A phenylalanine on a loop of the target, a carboxypeptidase regulatory-like domain-containing protein from Gammaproteobacteria, sits among side chains from two loops of a nanobody. The structures and binding outcomes described here all come from calculation, not from experiment.

The target sequence is: MNFPVKATFAAATLMLLAGCSGVEIKGVVRDKPTGNPISSATVSVGKESTATDAMGSYTLEVSDTDQAMIVNAPGYFLYTKTIGKDTINDIDLMPRE

The nanobody, numbered sequentially and not by an antibody scheme, starts as: QVQLQESGGGLVQAGGSLRLSCTTSGRISSNAQLSWFRQAPGEEREFVGAIIVYNGTELYADSVKGRFTISRDNAKNTFYLQMNSLKTEDTAVYYCAALQPDPARLGGWYVYWGQGTQVTVSS

Folding the sequences together gives this model.
Amino acid sequence: MNFPVKATFAAATLMLLAGCSGVEIKGVVRDKPTGNPISSATVSVGKESTATDAMGSYTLEVSDTDQAMIVNAPGYFLYTKTIGKDTINDIDLMPRE
Amino acid sequence: QVQLQESGGGLVQAGGSLRLSCTTSGRISSNAQLSWFRQAPGEEREFVGAIIVYNGTELYADSVKGRFTISRDNAKNTFYLQMNSLKTEDTAVYYCAALQPDPARLGGWYVYWGQGTQVTVSS
Repeated sequence: MNFPVKATFAAATLMLLAGCSGVEIKGVVRDKPTGNPISSATVSVGKESTATDAMGSYTLEVSDTDQAMIVNAPGYFLYTKTIGKDTINDIDLMPRE
Repeated sequence: QVQLQESGGGLVQAGGSLRLSCTTSGRISSNAQLSWFRQAPGEEREFVGAIIVYNGTELYADSVKGRFTISRDNAKNTFYLQMNSLKTEDTAVYYCAALQPDPARLGGWYVYWGQGTQVTVSS
């Protein structure tokens, strides 16, 4: 439940009722052959996305864990999985060439 | 929009071979990744292999490397999974997928799935 973000959500109300909170997922994205972190990766679940930091780390709050996680970085095959129950998801990407 | 449809599934004895087909409709980006996944009962969907449209580069899961091969026939808008030396643990519903840029999000990607085809490997 993300309030108040855009003005398009109800004005003062935000606050109010039955909360469903999102699930925070986190982890690192690495180059599989070397194990080195990838700081240029994007981690997406549905409409939510984030980028890895200089250490290859990401944190993303997601509202629906039934959607696929997609991880991409320039020069790498895309990775996708269902998130499952684990909140820590470390991802190894394979280079395309 | 992209639509995908698998065919070619069935029952096969261990050690045998089977070729799955995935026919695509709609526009496939040159940057797309065409992929096969599989899901056994009670398990999560797992990656099997992929091919990149513009250069044909291939990737396979370790469990199938050397036994499975992906190929494309652009004239028929179809890509294939050739499965050789099949094992009972290869039994699953196989899905083809196209991962393409998401036009609604900068830098995002979207996955389009087929409906799945059952492969059963008997001992």

That phenylalanine is Phe77, and around it lie the binder's Gln33 in CDR1 and Ala50, Ile52, Thr57 and Leu59 in CDR2. From CDR3, Leu99, Trp109 and Val111 cover the target's neighboring Leu78 and its strand residues Ile70, Asn72 and Thr80, while Phe37 of the binder's framework also meets Thr80. Each step is compared with the current lead, initially this starting design.

The first step, E58T, replaces a CDR2 glutamate that only grazes the target's Phe77. Predicted binding is improved, and the variant becomes the current lead. Thr58 is just as marginal a partner for Phe77, so the contacts do not explain the gain.

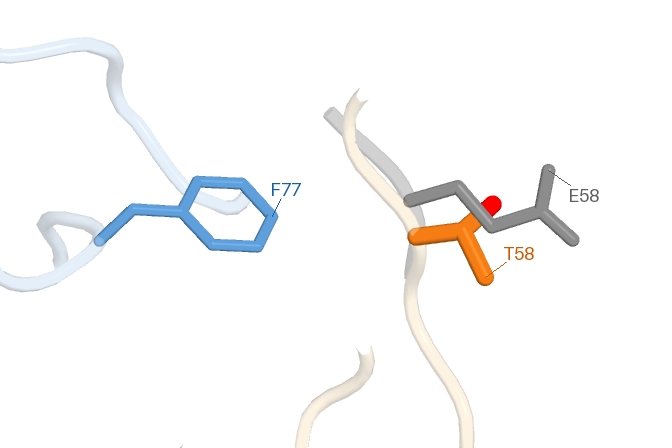
E58T beside the target's Phe77, with the old side chain in gray, the new one in orange and the target in blue. The close-ups each come from a single predicted structure, whose polar contacts are dashed; the text follows the consensus of the predictions, so the two can differ.

Next door, L59V shortens a leucine that rests against the target's Phe77 and Met94. Computed binding goes down sharply, and the leucine stays. The variant cannot be placed reliably on the target. Valine is still hydrophobic, but it branches closer to the backbone and probably falls short of these two nonpolar partners.

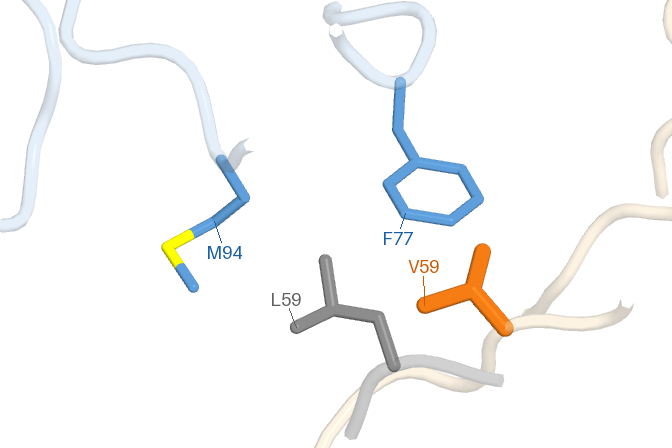
L59V with the target's Phe77 and Met94.

L59F/Y110F puts a ring in place of that same leucine and removes the hydroxyl from a CDR3 tyrosine that brushes the target's Gly46 and Ile70. The pair is strongly disfavored by the calculation and is dropped. No dependable model of the complex emerges. A rigid ring may crowd Phe77 and Met94, although the effect of Y110F cannot be separated out.

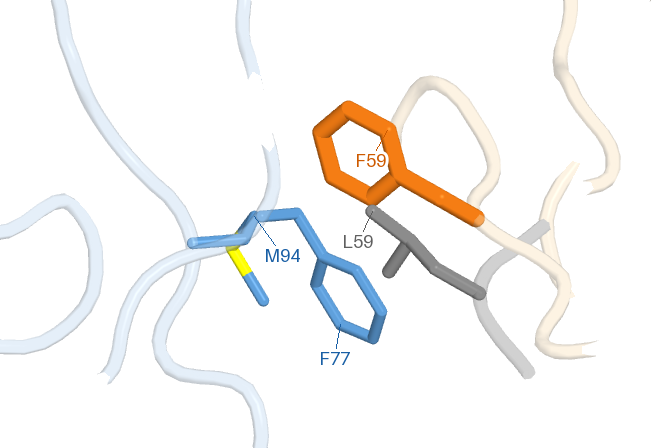
L59F with the target's Phe77 and Met94.

A50L/I52Y/V111T alters both CDR2 and CDR3. In the current lead, Ala50 lightly touches the target's Phe77, Ile52 lies against Phe77 and Arg96, and Val111 covers Ile70. The variant scores far below the current lead and is set aside, with no convincing bound arrangement. Added bulk near Phe77 could be responsible, as could a hydroxyl facing the nonpolar Ile70.

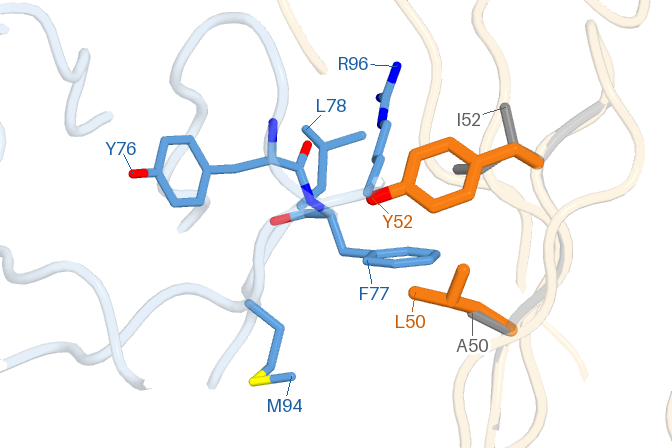
I52Y and A50L laid onto the earlier design's pose, near the target's Phe77, Leu78, Met94 and Arg96.

V111F, on its own, enlarges the valine that covers the target's Ile70. Predicted binding is greatly reduced, so Val111 is kept. The binder's position becomes uncertain. A likely explanation is that the space over this target strand accommodates a compact side chain but not a phenyl ring.

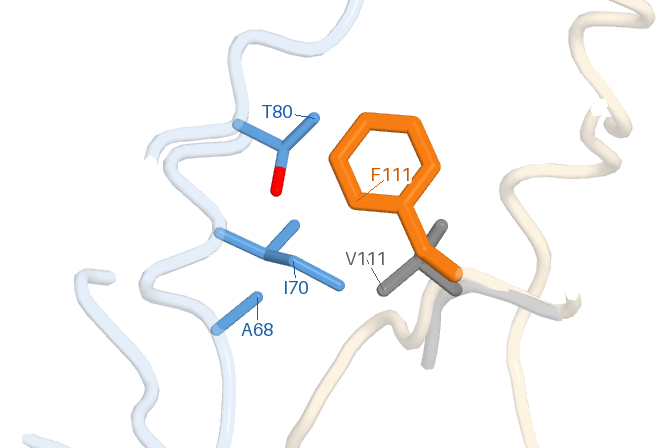
V111F laid onto the earlier design's pose, with the target's Ala68, Ile70 and Thr80.

N31Y/I52E/V111F combines that change with two others. Asn31 in CDR1 just reaches the target's Arg96, while Ile52 leans on both Arg96 and Phe77. The calculation heavily disfavors the combination, and the current lead stands. There is no trustworthy structure to inspect. Since V111F alone is enough for a large loss, this step says little about either of its companions.

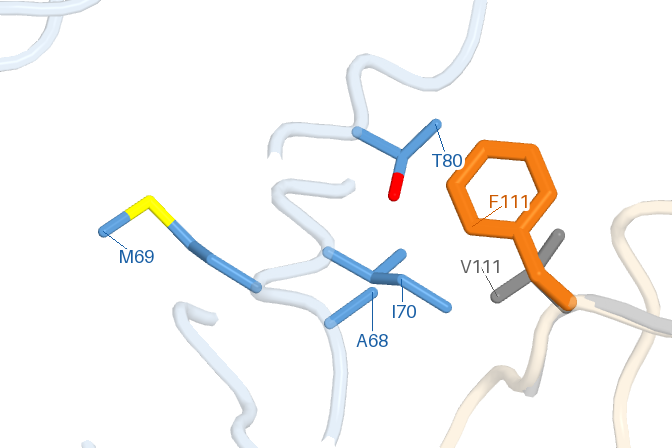
V111F superimposed on the earlier design's pose, among the target's Ala68, Met69, Ile70 and Thr80.

Y54T/W109L exchanges two aromatic residues for smaller ones. Tyr54 in CDR2 makes glancing contact with the target's Arg96, whereas Trp109 spreads across Ile70, Asn72 and Leu78. Computed binding falls steeply, and neither change is retained. The model finds no clear way to seat the variant. Loss of the broad tryptophan ring is the more plausible cause, given its contacts, but the step does not isolate it.

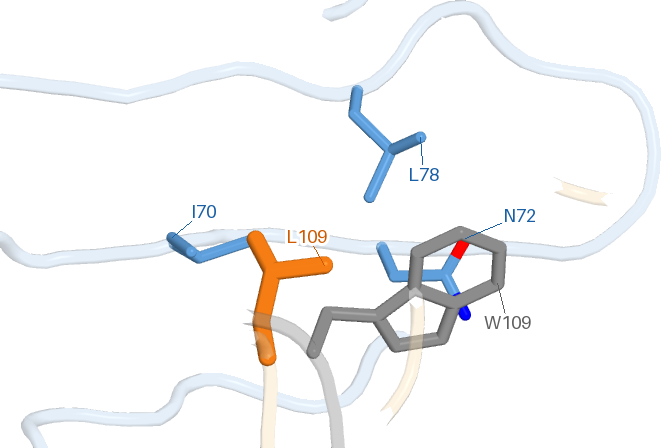
W109L laid onto the earlier design's pose, with the target's Ile70, Asn72 and Leu78.

W109N changes only the tryptophan over Ile70, Asn72 and Leu78. This variant scores below the current lead and is not carried forward. Its bound geometry is unresolved, but a short polar amide presumably cannot cover the nonpolar surface that the indole ring spans.

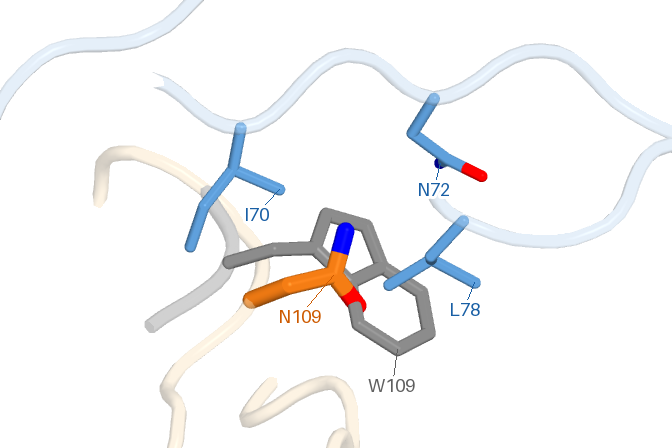
W109N with the target's Ile70, Asn72 and Leu78.

I52M substitutes a flexible, unbranched side chain for the isoleucine lying against the target's Phe77 and Arg96. Predicted binding is essentially unchanged, and the current lead keeps Ile52. Methionine meets the same two partners, which suggests that this position does not demand the exact shape of isoleucine.

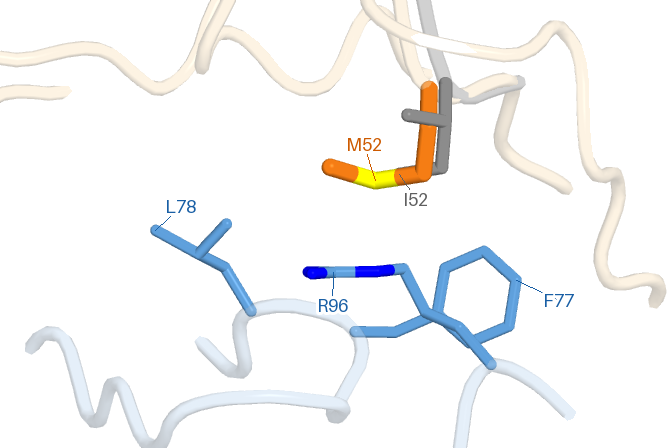
I52M with the target's Phe77, Leu78 and Arg96.

Q33F/W109L pairs a CDR1 change with replacement of the tryptophan over Ile70, Asn72 and Leu78. Gln33 nestles against the target's Phe77 and Leu78 and hydrogen bonds to the Leu78 backbone. The result scores far below the current lead and is discarded, without a credible model of the complex. Phenylalanine cannot supply that hydrogen bond, and leucine covers less surface than tryptophan, so either change or both may be responsible.

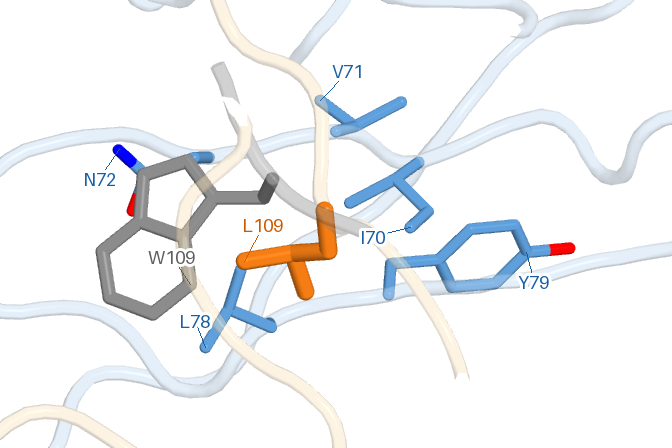
W109L superimposed on the earlier design's pose, near the target's Ile70, Val71, Asn72, Leu78 and Tyr79.

T57S/W109Y trims a CDR2 threonine, now only at the fringe of the target's Phe77 and Arg96, and puts tyrosine in place of the same tryptophan. Computed binding goes up, and both changes enter the current lead. Ser57 settles against Phe77, Tyr109 keeps the contacts with Ile70, Asn72 and Leu78, and the backbone of the binder's Gly107 gains a hydrogen bond to Asn72. Another aromatic ring seems able to do the tryptophan's job, though the gain cannot be assigned to either change alone.

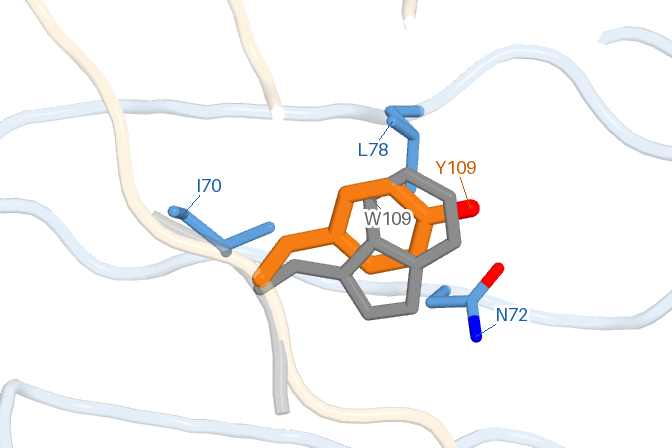
W109Y with the target's Ile70, Asn72 and Leu78.

L59E introduces a carboxylate where leucine meets the target's Phe77 and Met94. Predicted binding is reduced by a wide margin, and Leu59 remains. No reliable placement is found. Burying a charge against nonpolar side chains is probably costly. Together with the valine and phenylalanine variants, this suggests that the position needs the shape of leucine as well as its hydrophobicity.

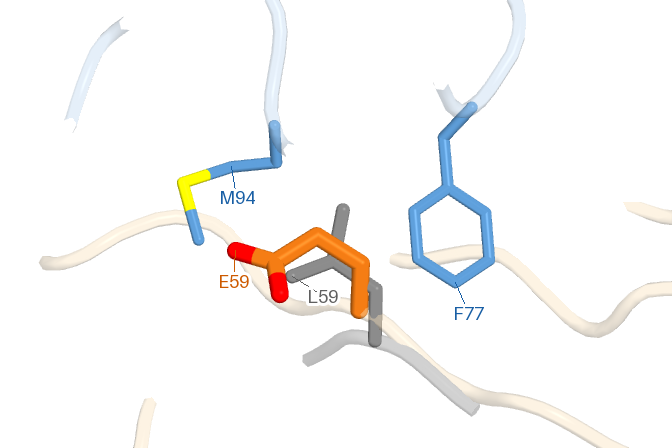
L59E with the target's Phe77 and Met94.

Q33L places a nonpolar residue of similar size where glutamine contacts the target's Phe77 and bonds to the backbone of Leu78. The change is strongly disfavored by the calculation and is left behind. Although the new contacts cannot be established, leucine has no amide and would likely leave a target backbone group without its partner. The same reasoning fits the earlier variant containing Q33F.

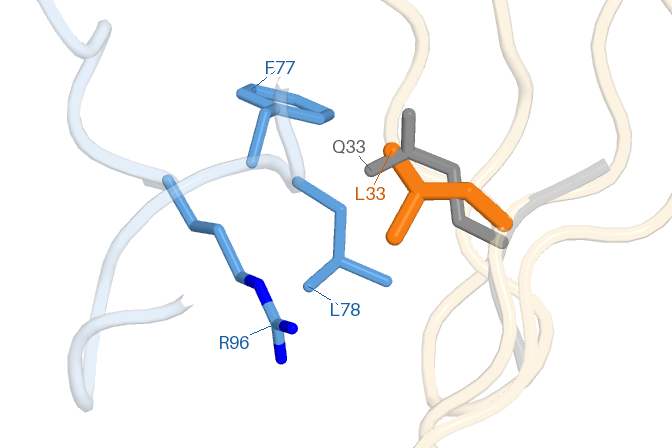
Q33L laid onto the earlier design's pose, with the target's Phe77, Leu78 and Arg96.

G108L adds a side chain to a CDR3 glycine that scarcely reaches the target's Ser44. The variant scores above the current lead and takes its place. Leu108 lies against Thr42 and Ser49 on the target's strands, apparently covering surface that glycine leaves unused. Even these small polar residues offer carbon atoms for a leucine to rest on.

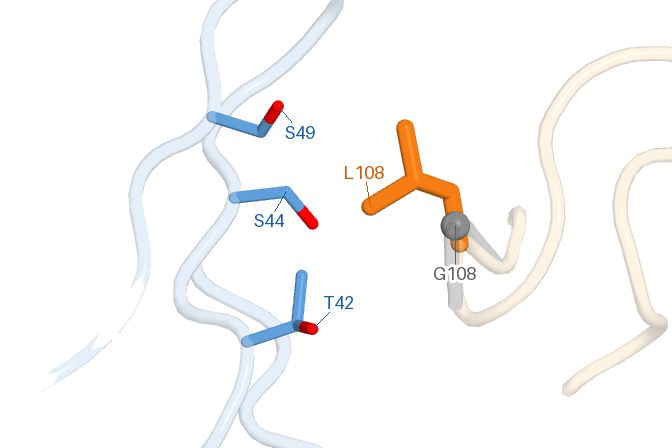
G108L with the target's Thr42, Ser44 and Ser49.

I52S/N55D/Y109W shrinks the isoleucine beside the target's Phe77 and Arg96, puts a charge in place of a CDR2 asparagine that skims Glu97, and restores tryptophan where tyrosine covers Ile70, Asn72 and Leu78. Predicted binding is improved, and all three changes pass into the current lead. Ser52 retains only a faint contact with Arg96, but Asp55 forms a salt bridge with that arginine. Trp109 keeps the tyrosine's partners and adds both packing and a backbone hydrogen bond with the target's Ser44.

Nearby, the binder's Leu108 moves from Thr42 and Ser49 to the target's Lys47 and Glu48, and Gly107 loses its bond to Asn72. The charge pair and the wider reach of tryptophan plausibly outweigh the lost contacts, but their separate contributions are unknown.

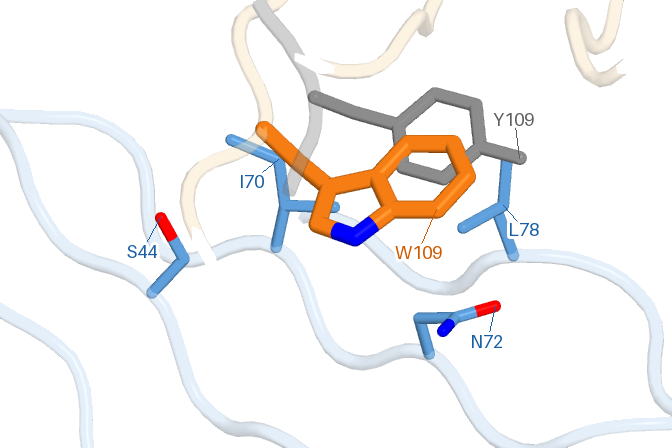
Y109W with the target's Ser44, Ile70, Asn72 and Leu78.

L106Y replaces a CDR3 leucine in slight contact with the target's Ser49. Computed binding stays about level, so the current lead retains Leu106. Tyrosine engages Ser49 no more closely, probably because this position lies at the rim of the interface.

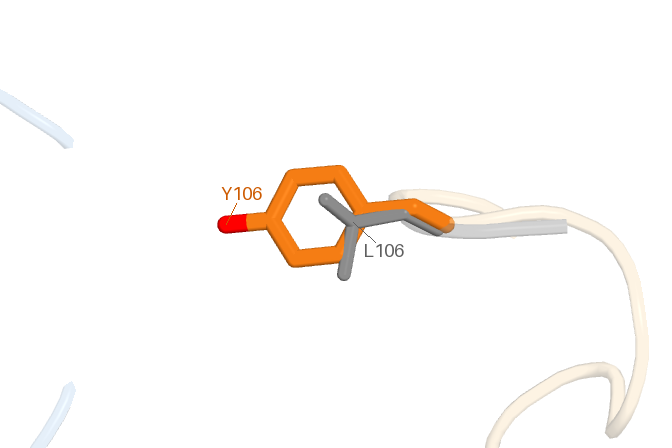
L106Y, with no target residue close enough to be drawn.

The best design overall carries I52S/N55D/T57S/E58T/G108L, with position 109 back at its original tryptophan. Its predicted binding is far above that of the start, and its interface is modelled with confidence.

Its sequence is: QVQLQESGGGLVQAGGSLRLSCTTSGRISSNAQLSWFRQAPGEEREFVGAISVYDGSTLYADSVKGRFTISRDNAKNTFYLQMNSLKTEDTAVYYCAALQPDPARLGLWYVYWGQGTQVTVSS

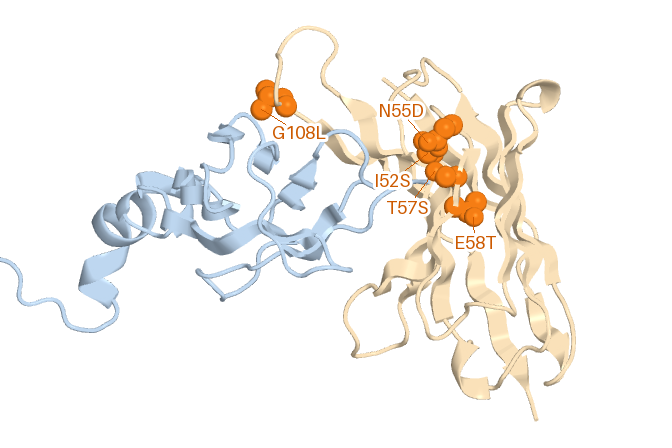
The whole final complex, with the target in pale blue, the binder in pale orange and side chains that differ from the start as orange spheres.

Against this target, the predictions favor a closely fitted cover for Phe77 and Leu78, secured by polar contacts. At binder position 33 they favor glutamine, which packs against both residues and hydrogen bonds to the Leu78 backbone. Position 59 suits leucine against Phe77 and Met94, and position 109 suits a broad aromatic ring, tryptophan or tyrosine, across Ile70, Asn72 and Leu78. The binder's Phe37 and Leu99 extend this cover to Thr80, and its Arg105 bonds to the backbone of the target's Lys47, although no step tests these three.

Around that core, the calculation favors leucine over glycine at position 108 and, for no evident structural reason, threonine at 58. Aspartate at 55, paired with the target's Arg96, and small serines at 52 and 57 belong to favored combinations. The changes to avoid, on these predictions, are a shorter or charged residue at 59 and probably a bulkier one, a nonpolar residue at 33, a small polar residue at 109, and a large ring at 111.